Shaping a nanobody against a Paenibacillus monooxygenase

The target, an antibiotic biosynthesis monooxygenase from Paenibacillus: MFVKVYHYQIQPDRIEEYLDIQKKSAEIYASYIDFHSFCINSNQDKSKWIEISKYKDENEYRRSINLINDNTELKQLFKEFSSLLVNGETDLVEEEYTMKFNFNDMALN

The starting binder, a 123-residue nanobody: EVQLVESGGGLVQPGGSLRLSCAASGFFISLVTAIGWVRRAPGKGEELVARIVRFFDSTYYADSVKGRFTISADISKNTAYLQMNSLRVEDTAVYYCAREVRNSLTYEPSYIWGQGTLVTVSS

Structure prediction before any mutation:
Amino acid sequence: MFVKVYHYQIQPDRIEEYLDIQKKSAEIYASYIDFHSFCINSNQDKSKWIEISKYKDENEYRRSINLINDNTELKQLFKEFSSLLVNGETDLVEEEYTMKFNFNDMALN
Amino acid sequence: EVQLVESGGGLVQPGGSLRLSCAASGFFISLVTAIGWVRRAPGKGEELVARIVRFFDSTYYADSVKGRFTISADISKNTAYLQMNSLRVEDTAVYYCAREVRNSLTYEPSYIWGQGTLVTVSS
Repeated sequence: MFVKVYHYQIQPDRIEEYLDIQKKSAEIYASYIDFHSFCINSNQDKSKWIEISKYKDENEYRRSINLINDNTELKQLFKEFSSLLVNGETDLVEEEYTMKFNFNDMALN
Repeated sequence: EVQLVESGGGLVQPGGSLRLSCAASGFFISLVTAIGWVRRAPGKGEELVARIVRFFDSTYYADSVKGRFTISADISKNTAYLQMNSLRVEDTAVYYCAREVRNSLTYEPSYIWGQGTLVTVSS
């Protein structure tokens, strides 16, 4: 299982726009790829978000990159997303992880 | 592990062209990956030549290369490129590919560097 993690800062007064963009984006992704994604907000800093996406494997992740690159609606949503960042592109950090253990039946609400 | 490997350097006459490649391994070049080219001429410091982040439609070129050099990234090949046209003797340098990586807590930048490829422009 391949895991991407994004850290970014969203202007706190524009969170409803952010959530709408994420909902629309998730609907498009669900048409093409098998993944699970969470977006979580810091209780200590309301501007800080973490987005975690789990892919079946590296091949499924590569498929997602290629789809995003060629999809006009996603490109427009990403431009809108970019306008919500507090400090622009320096507020977006990407990280890659490999899941080593998956503990079944852990109650994650 | 994580590596960047440059290729495509060599000897070229003034006015000529070269295409440098930067193949990534140990990570995937995505739309949000910040990747660039830095050059070091003999006896001179480092110069950021070009940088691209496709997600933001963000490109940077040094004034010395604007209109002559083009940076691109091919996500399907996990490779970045620098197309160098109308080359001048002043472009002679070792060219390094670099990925900008940011600390997820502080957002401070650091860099993953390739080994460099030599470009010599002479008649």

The site spans helices and strands of the target. The helices offer nonpolar side chains such as Tyr61, Ile65, Ile68 and Phe78, while the stretch from Glu89 to Glu96 mixes acidic residues with Leu92 and Val93. Numbering is sequential along each chain and follows no antibody scheme. All structures and outcomes here are computed rather than measured.

1. The first design changes phenylalanine 28 to arginine in CDR1 and arginine 99 to asparagine in CDR3. Phe28 rests against the target's Phe2, Glu58, Tyr61 and Arg62, and Arg99 forms a salt bridge with target Glu94. Applied to this binder, the pair is predicted to be detrimental to binding. No reliable pose emerges, so lost aromatic packing and a lost charge pair are only candidate explanations.

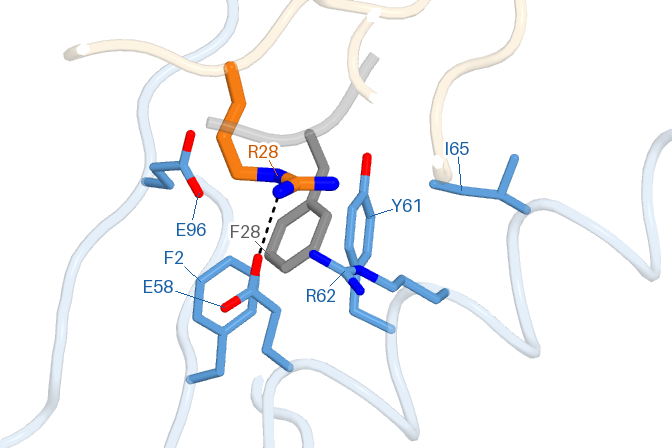
Phenylalanine 28 to arginine, with the old side chain gray, the new one orange, and target residues including Phe2, Glu58, Tyr61 and Arg62 blue. These views use one predicted model apiece and draw its polar contacts as dashes; only those that persist from model to model count as bonds in the text.

2. Arginine 99 to asparagine now comes with serine 104 to histidine, replacing CDR3 residues that touch target Glu94 and His7, respectively. Here the changes lower predicted binding. The pose is again uncertain. Both designs so far remove binder Arg99, which suggests that its charge matters, though neither isolates it.

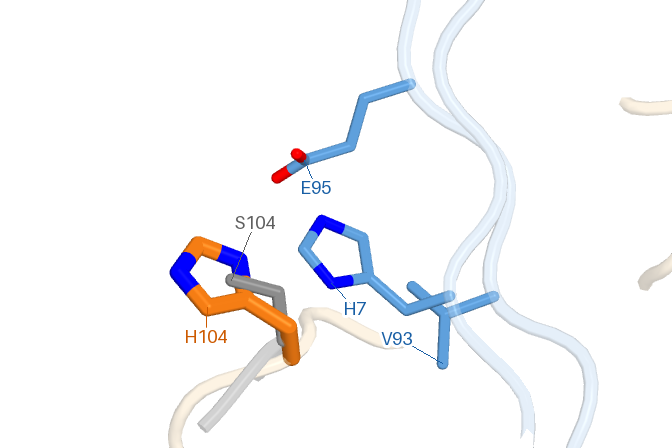
Serine 104 to histidine, with target His7, Val93 and Glu95.

3. This design changes phenylalanine 28 to methionine, phenylalanine 56 to leucine and tyrosine 107 to leucine. Phe28 covers the patch around target Tyr61, and Phe56 in CDR2 meets target Ser82, Leu85, Glu89 and Leu92. Tyr107 in CDR3 lies on target Asp91 and Val93 and hydrogen-bonds to the Tyr8 backbone. Predicted affinity worsens. The complex cannot be modelled with confidence, but smaller side chains may fail to cover what one or more of the rings did.

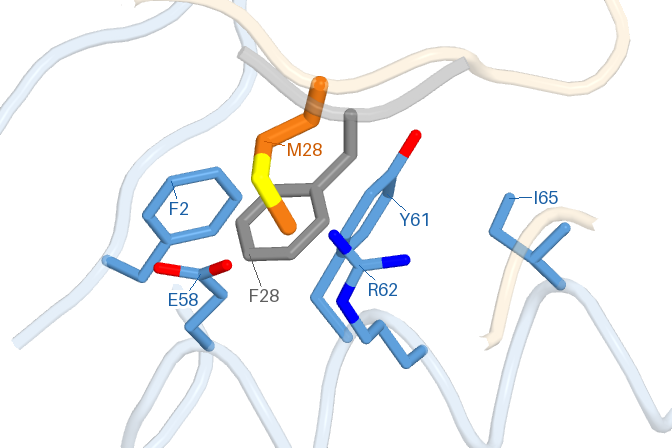
Phenylalanine 28 to methionine, with target Phe2, Glu58, Tyr61 and Arg62.

4. Phenylalanine 55 to glycine removes a CDR2 ring that sits against target Phe78 and Phe81. The variant is predicted to be a weaker binder than the starting design. It has no dependable pose, but glycine probably leaves this hydrophobic surface uncovered and may also loosen the loop.

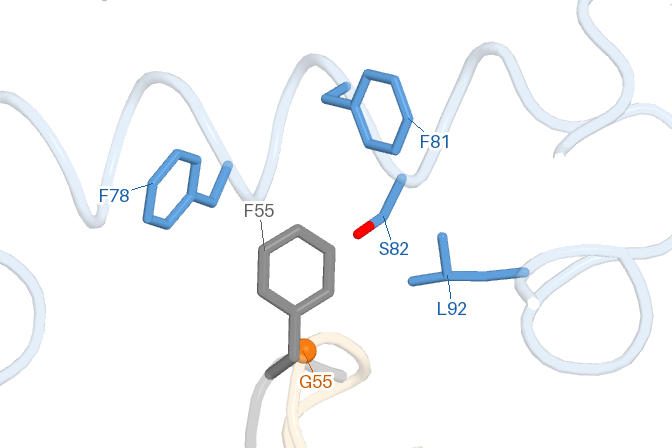
Phenylalanine 55 to glycine, laid onto the earlier pose, with target Phe78, Phe81 and Leu92.

5. Next come threonine 33 to leucine in CDR1 and arginine 102 to glutamate in CDR3. Thr33 hydrogen-bonds to target Glu94 through both backbone and side chain, and Arg102 touches target Thr90. The variant is expected to bind less strongly than the starting design. Its placement is unresolved. Leucine lacks the hydroxyl and glutamate brings negative charge toward an acidic stretch, so either could be responsible.

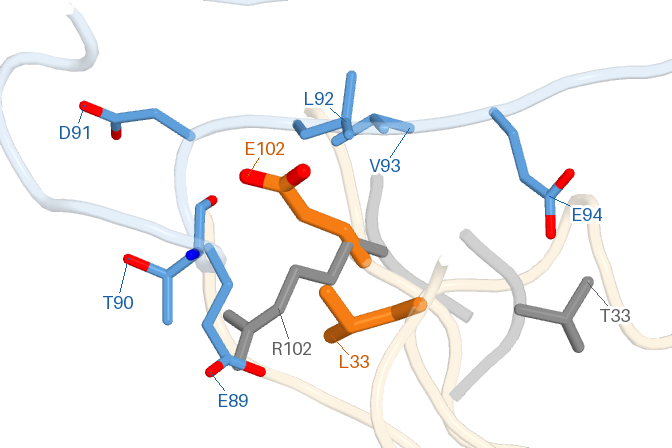
Threonine 33 to leucine and arginine 102 to glutamate, laid onto the earlier pose, with target Glu89 through Glu94.

6. This design changes valine 32 to threonine, arginine 54 to threonine and serine 104 to asparagine. Val32 in CDR1 contacts target Leu92 and Glu94, Arg54 in CDR2 hydrogen-bonds to target Asn69, and Ser104 touches target His7. The set is predicted to be roughly neutral for binding, so the starting design stays. Thr32 and Asn104 gain hydrogen bonds to target Glu94 and Glu95, respectively, while Thr54 finds no stable partner and binder Phe55 loses target Phe81. Gains and losses may cancel.

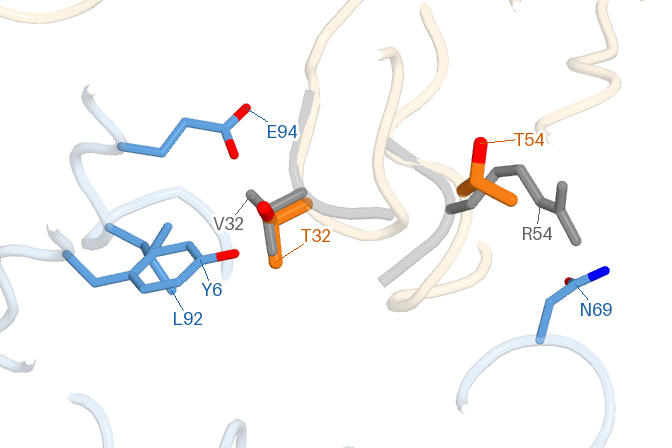
Valine 32 to threonine and arginine 54 to threonine, with target Tyr6, Asn69, Leu92 and Glu94.

7. Valine 53 to arginine replaces a CDR2 residue that only grazes target Glu89. Here the change raises predicted binding greatly, giving the best design so far. Arg53 forms a salt bridge with target Glu89 and hydrogen-bonds to the backbone of Glu89 and Leu92. Elsewhere, binder Ser30 trades its bond to target Glu94 for contact with Ile65, and the backbone of framework Ser76 bonds to target Arg62. Arginine's reach and charge probably explain the gain, since valine can offer nothing to a carboxylate or a backbone carbonyl.

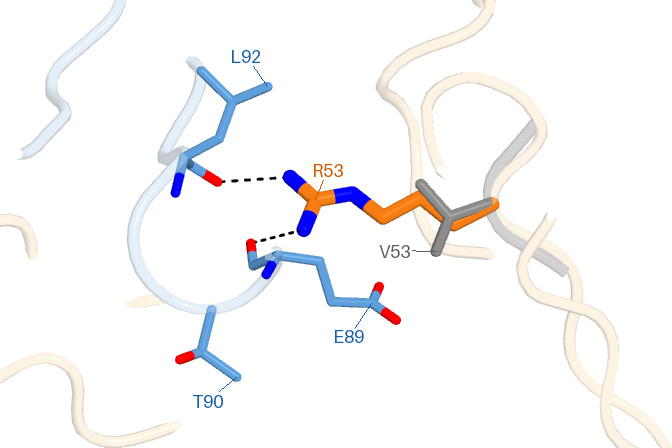
Valine 53 to arginine, with target Glu89, Thr90 and Leu92.

8. On this new background come valine 32 to glycine, arginine 53 to asparagine and arginine 102 to serine. Val32 touches target Tyr6, Leu92 and Glu94, Arg53 holds target Glu89 and Leu92, and Arg102 meets target Thr90 and Val93. Predicted affinity falls sharply, and no trustworthy pose remains. Losing Arg53 is a likely contributor, though all three side chains shrink.

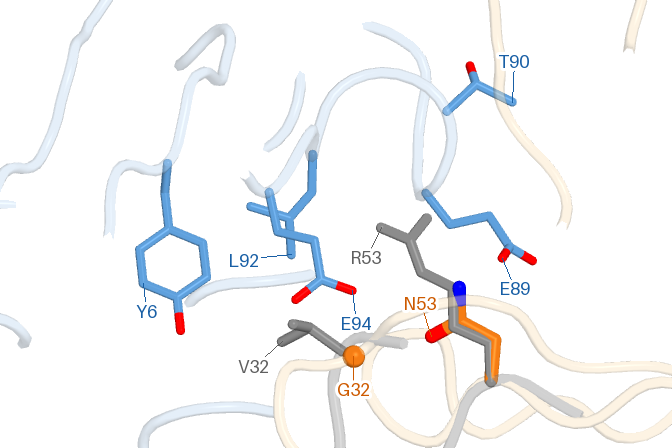
Valine 32 to glycine and arginine 53 to asparagine, laid onto the earlier pose, with target Tyr6, Glu89, Leu92 and Glu94.

9. This design changes phenylalanine 28 to glutamate, arginine 51 to histidine and arginine 54 to lysine. Phe28 lies on target Glu58, Tyr61 and Arg62, Arg51 in CDR2 pairs with target Glu89, and Arg54 bonds to target Asn69. The variant is modelled as a much weaker binder. Glu28 gains a salt bridge to target Arg62 but sits near the like charge of Glu58. His51 makes no lasting contact, and Lys54 hardly reaches Asn69. The new salt bridge apparently cannot offset the repulsion and lost contacts.

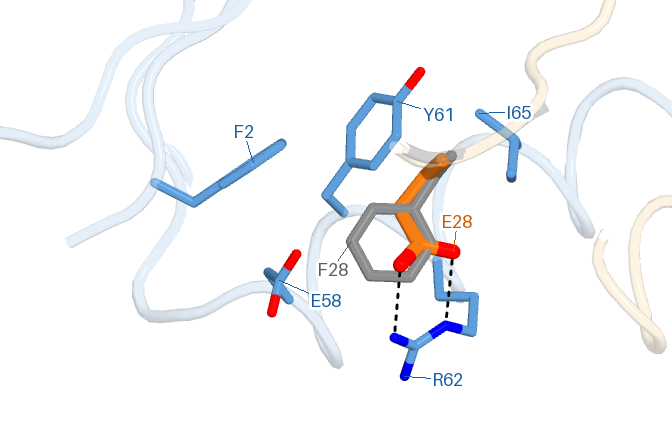
Phenylalanine 28 to glutamate, with target Glu58, Tyr61 and Arg62.

10. The next changes are phenylalanine 56 to alanine, serine 104 to histidine and tyrosine 107 to threonine. Phe56 sits among target Ser82, Leu85, Glu89 and Leu92, Ser104 touches target His7, and Tyr107 now rests on target Gln9 and Val93. The variant is expected to bind far less strongly than the best design so far. Without a credible pose, the loss of two large packing surfaces is only a plausible cause.

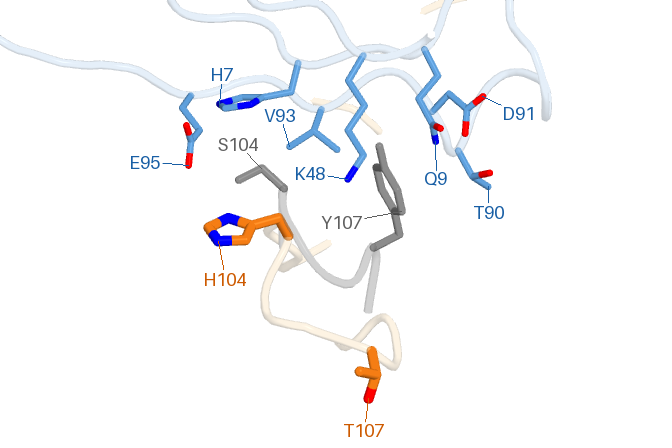
Serine 104 to histidine and tyrosine 107 to threonine, laid onto the earlier pose, with target His7, Gln9 and Val93.

11. Phenylalanine 55 to tyrosine adds a hydroxyl to a ring touching target Phe78, Phe81 and Leu92. Applied to this binder, the change is predicted to harm binding. Tyr55 keeps target Phe78 but exchanges Phe81 and Leu92 for Lys75, perhaps because its polar tip fits poorly among nonpolar neighbours.

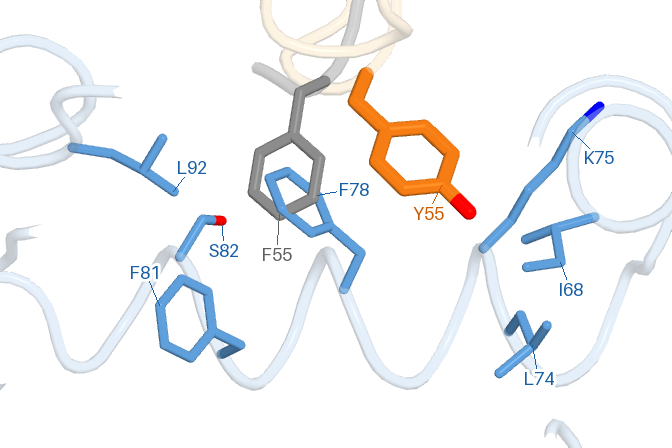
Phenylalanine 55 to tyrosine, with target Lys75, Phe78, Phe81 and Leu92.

12. This design changes leucine 31 to proline and tyrosine 107 to arginine. Leu31 in CDR1 contacts target Ile68, and Tyr107 contacts target Gln9 and Val93. Here predicted binding rises, and both changes are carried forward. Pro31 still touches Ile68, while Arg107 keeps Val93 and hydrogen-bonds to the target backbone at Thr90 and Asp91. Those bonds may help, and proline may stiffen its loop, but the effects cannot be separated.

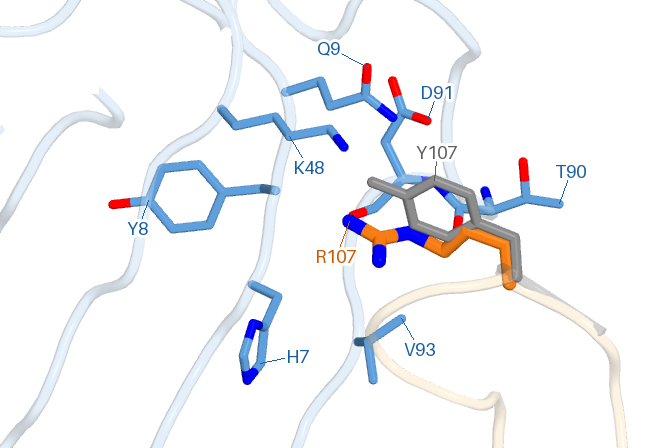
Tyrosine 107 to arginine, with target Gln9, Thr90, Asp91 and Val93.

13. Proline 31 to phenylalanine comes with arginine 53 to asparagine. Pro31 touches target Ile68, and Arg53 engages target Glu89 and Leu92. Predicted affinity worsens greatly. Phe31 retains the Ile68 contact, and Asn53 hydrogen-bonds to Glu89 but lacks the salt bridge and backbone bonds. Binder Arg99 also loses a salt bridge to target Glu96. Asparagine is probably a poor substitute because it is short and neutral, though removing proline may contribute.

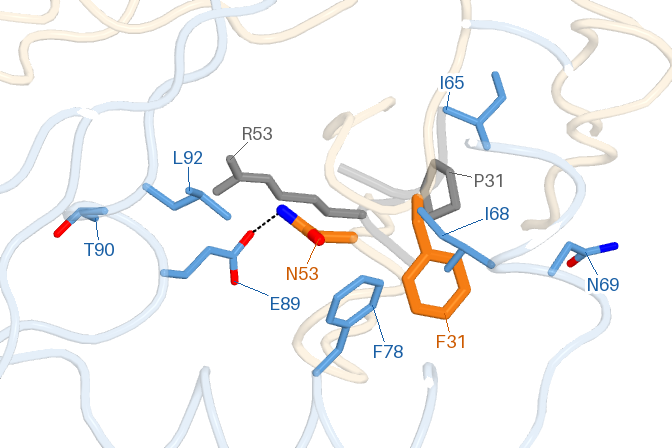
Proline 31 to phenylalanine and arginine 53 to asparagine, with target Ile68, Glu89 and Leu92.

14. This design changes serine 30 to histidine, phenylalanine 55 to leucine and serine 104 to histidine. Ser30 in CDR1 touches target Ile65, Phe55 meets target Phe78, Phe81 and Leu92, and Ser104 touches target His7. The variant is computed to be a far weaker binder. His30 adds target Tyr61 and His104 adds target Val93, while Leu55 keeps only Phe78. The histidines may crowd places suited to small residues, but the contacts do not settle the cause.

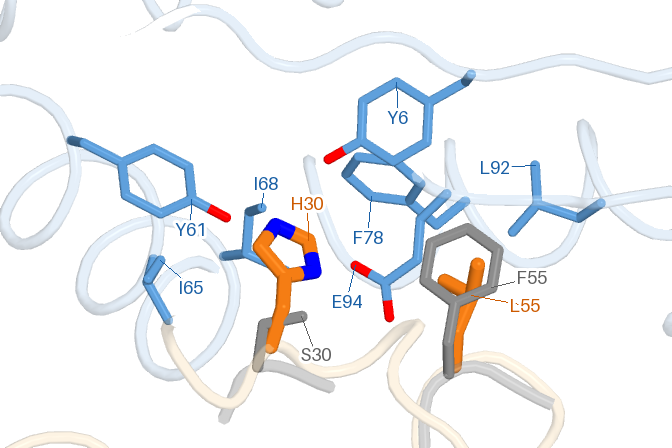
Serine 30 to histidine and phenylalanine 55 to leucine, with target Tyr61, Ile65, Phe78 and Leu92.

15. Now the changes are arginine 54 to lysine, phenylalanine 55 to leucine and asparagine 103 to aspartate. Arg54 only brushes target Asn69, Phe55 meets target Phe78, Phe81 and Leu92, and Asn103 in CDR3 grazes target Val93. The variant is predicted to bind more strongly than the best design so far and replaces it. Lys54 hydrogen-bonds to Asn69, Leu55 nestles against target Ile68, Lys75 and Phe78, and Asp103 remains peripheral. Binder Pro31 gains target Ile65 and Asn69, and binder Val32 trades target Glu94 for Phe78. A closer fit to the helices may explain the gain. Lys54 and Leu55 each appeared in a losing design too, so their value may depend on context.

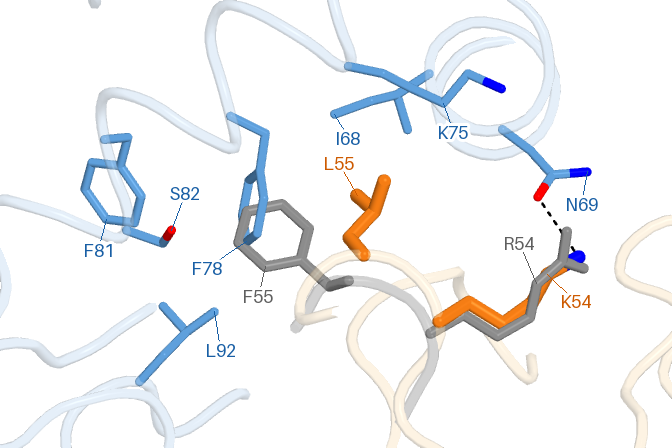
Arginine 54 to lysine and phenylalanine 55 to leucine, with target Ile68, Asn69, Lys75 and Phe78.

16. Leucine 55 to tyrosine replaces the side chain lying against target Ile68, Lys75 and Phe78. The change is predicted to be detrimental to binding. Tyr55 keeps those partners and hydrogen-bonds to the target backbone at Ile68 and Asn69, but binder Pro31 loses target Ile65 and Asn69. The larger residue may gain its bonds at the expense of nearby packing.

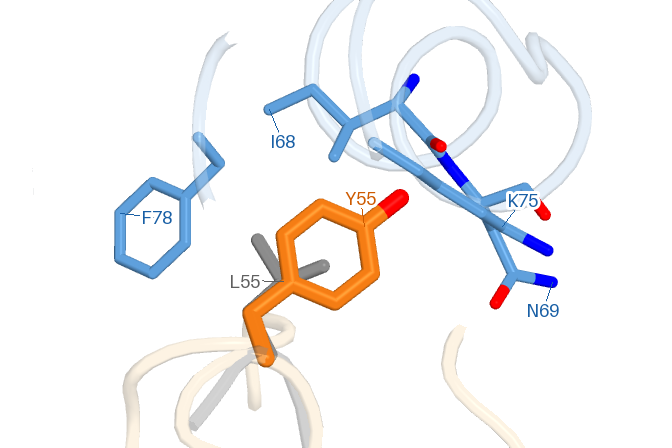
Leucine 55 to tyrosine, with target Ile68, Asn69, Lys75 and Phe78.

The best overall is design 15, which is predicted to bind far better than the start and has a confidently modelled interface. Its new residues are Pro31, Arg53, Lys54, Leu55, Asp103 and Arg107.

Its sequence: EVQLVESGGGLVQPGGSLRLSCAASGFFISPVTAIGWVRRAPGKGEELVARIRKLFDSTYYADSVKGRFTISADISKNTAYLQMNSLRVEDTAVYYCAREVRDSLTREPSYIWGQGTLVTVSS

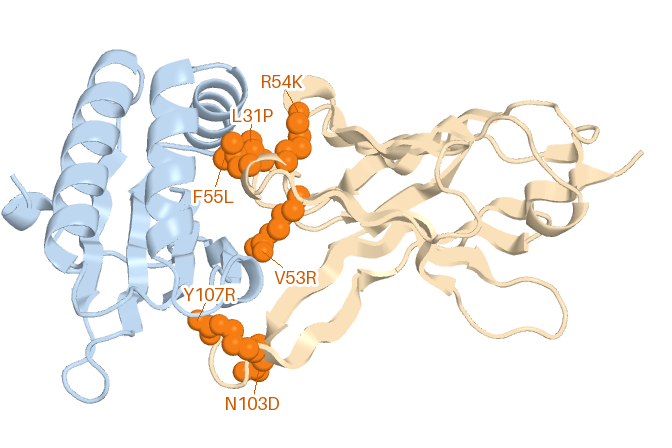
The final complex, with the target pale blue, the binder pale orange, and side chains that differ from the start as orange spheres.

The predictions favor long, positive side chains facing the target's acidic stretch. The clearest case is binder Arg53, which reaches both the charge of target Glu89 and the nearby backbone. Binder Arg51, Arg99 and Arg107 also engage this stretch, and Thr33 hydrogen-bonds to target Glu94, though none of these is tested alone.

Against the helices, the predictions favor nonpolar packing from the binder: phenylalanines at 28 and 56, proline at 31, valine at 32, and leucine at 55 beside a hydrogen-bonding Lys54. They argue directly against glycine or tyrosine at 55. Less certainly, because the changes come in groups, they disfavor asparagine at 53 or 99, charge at 28, smaller residues at 56, and histidine at 30 or 104.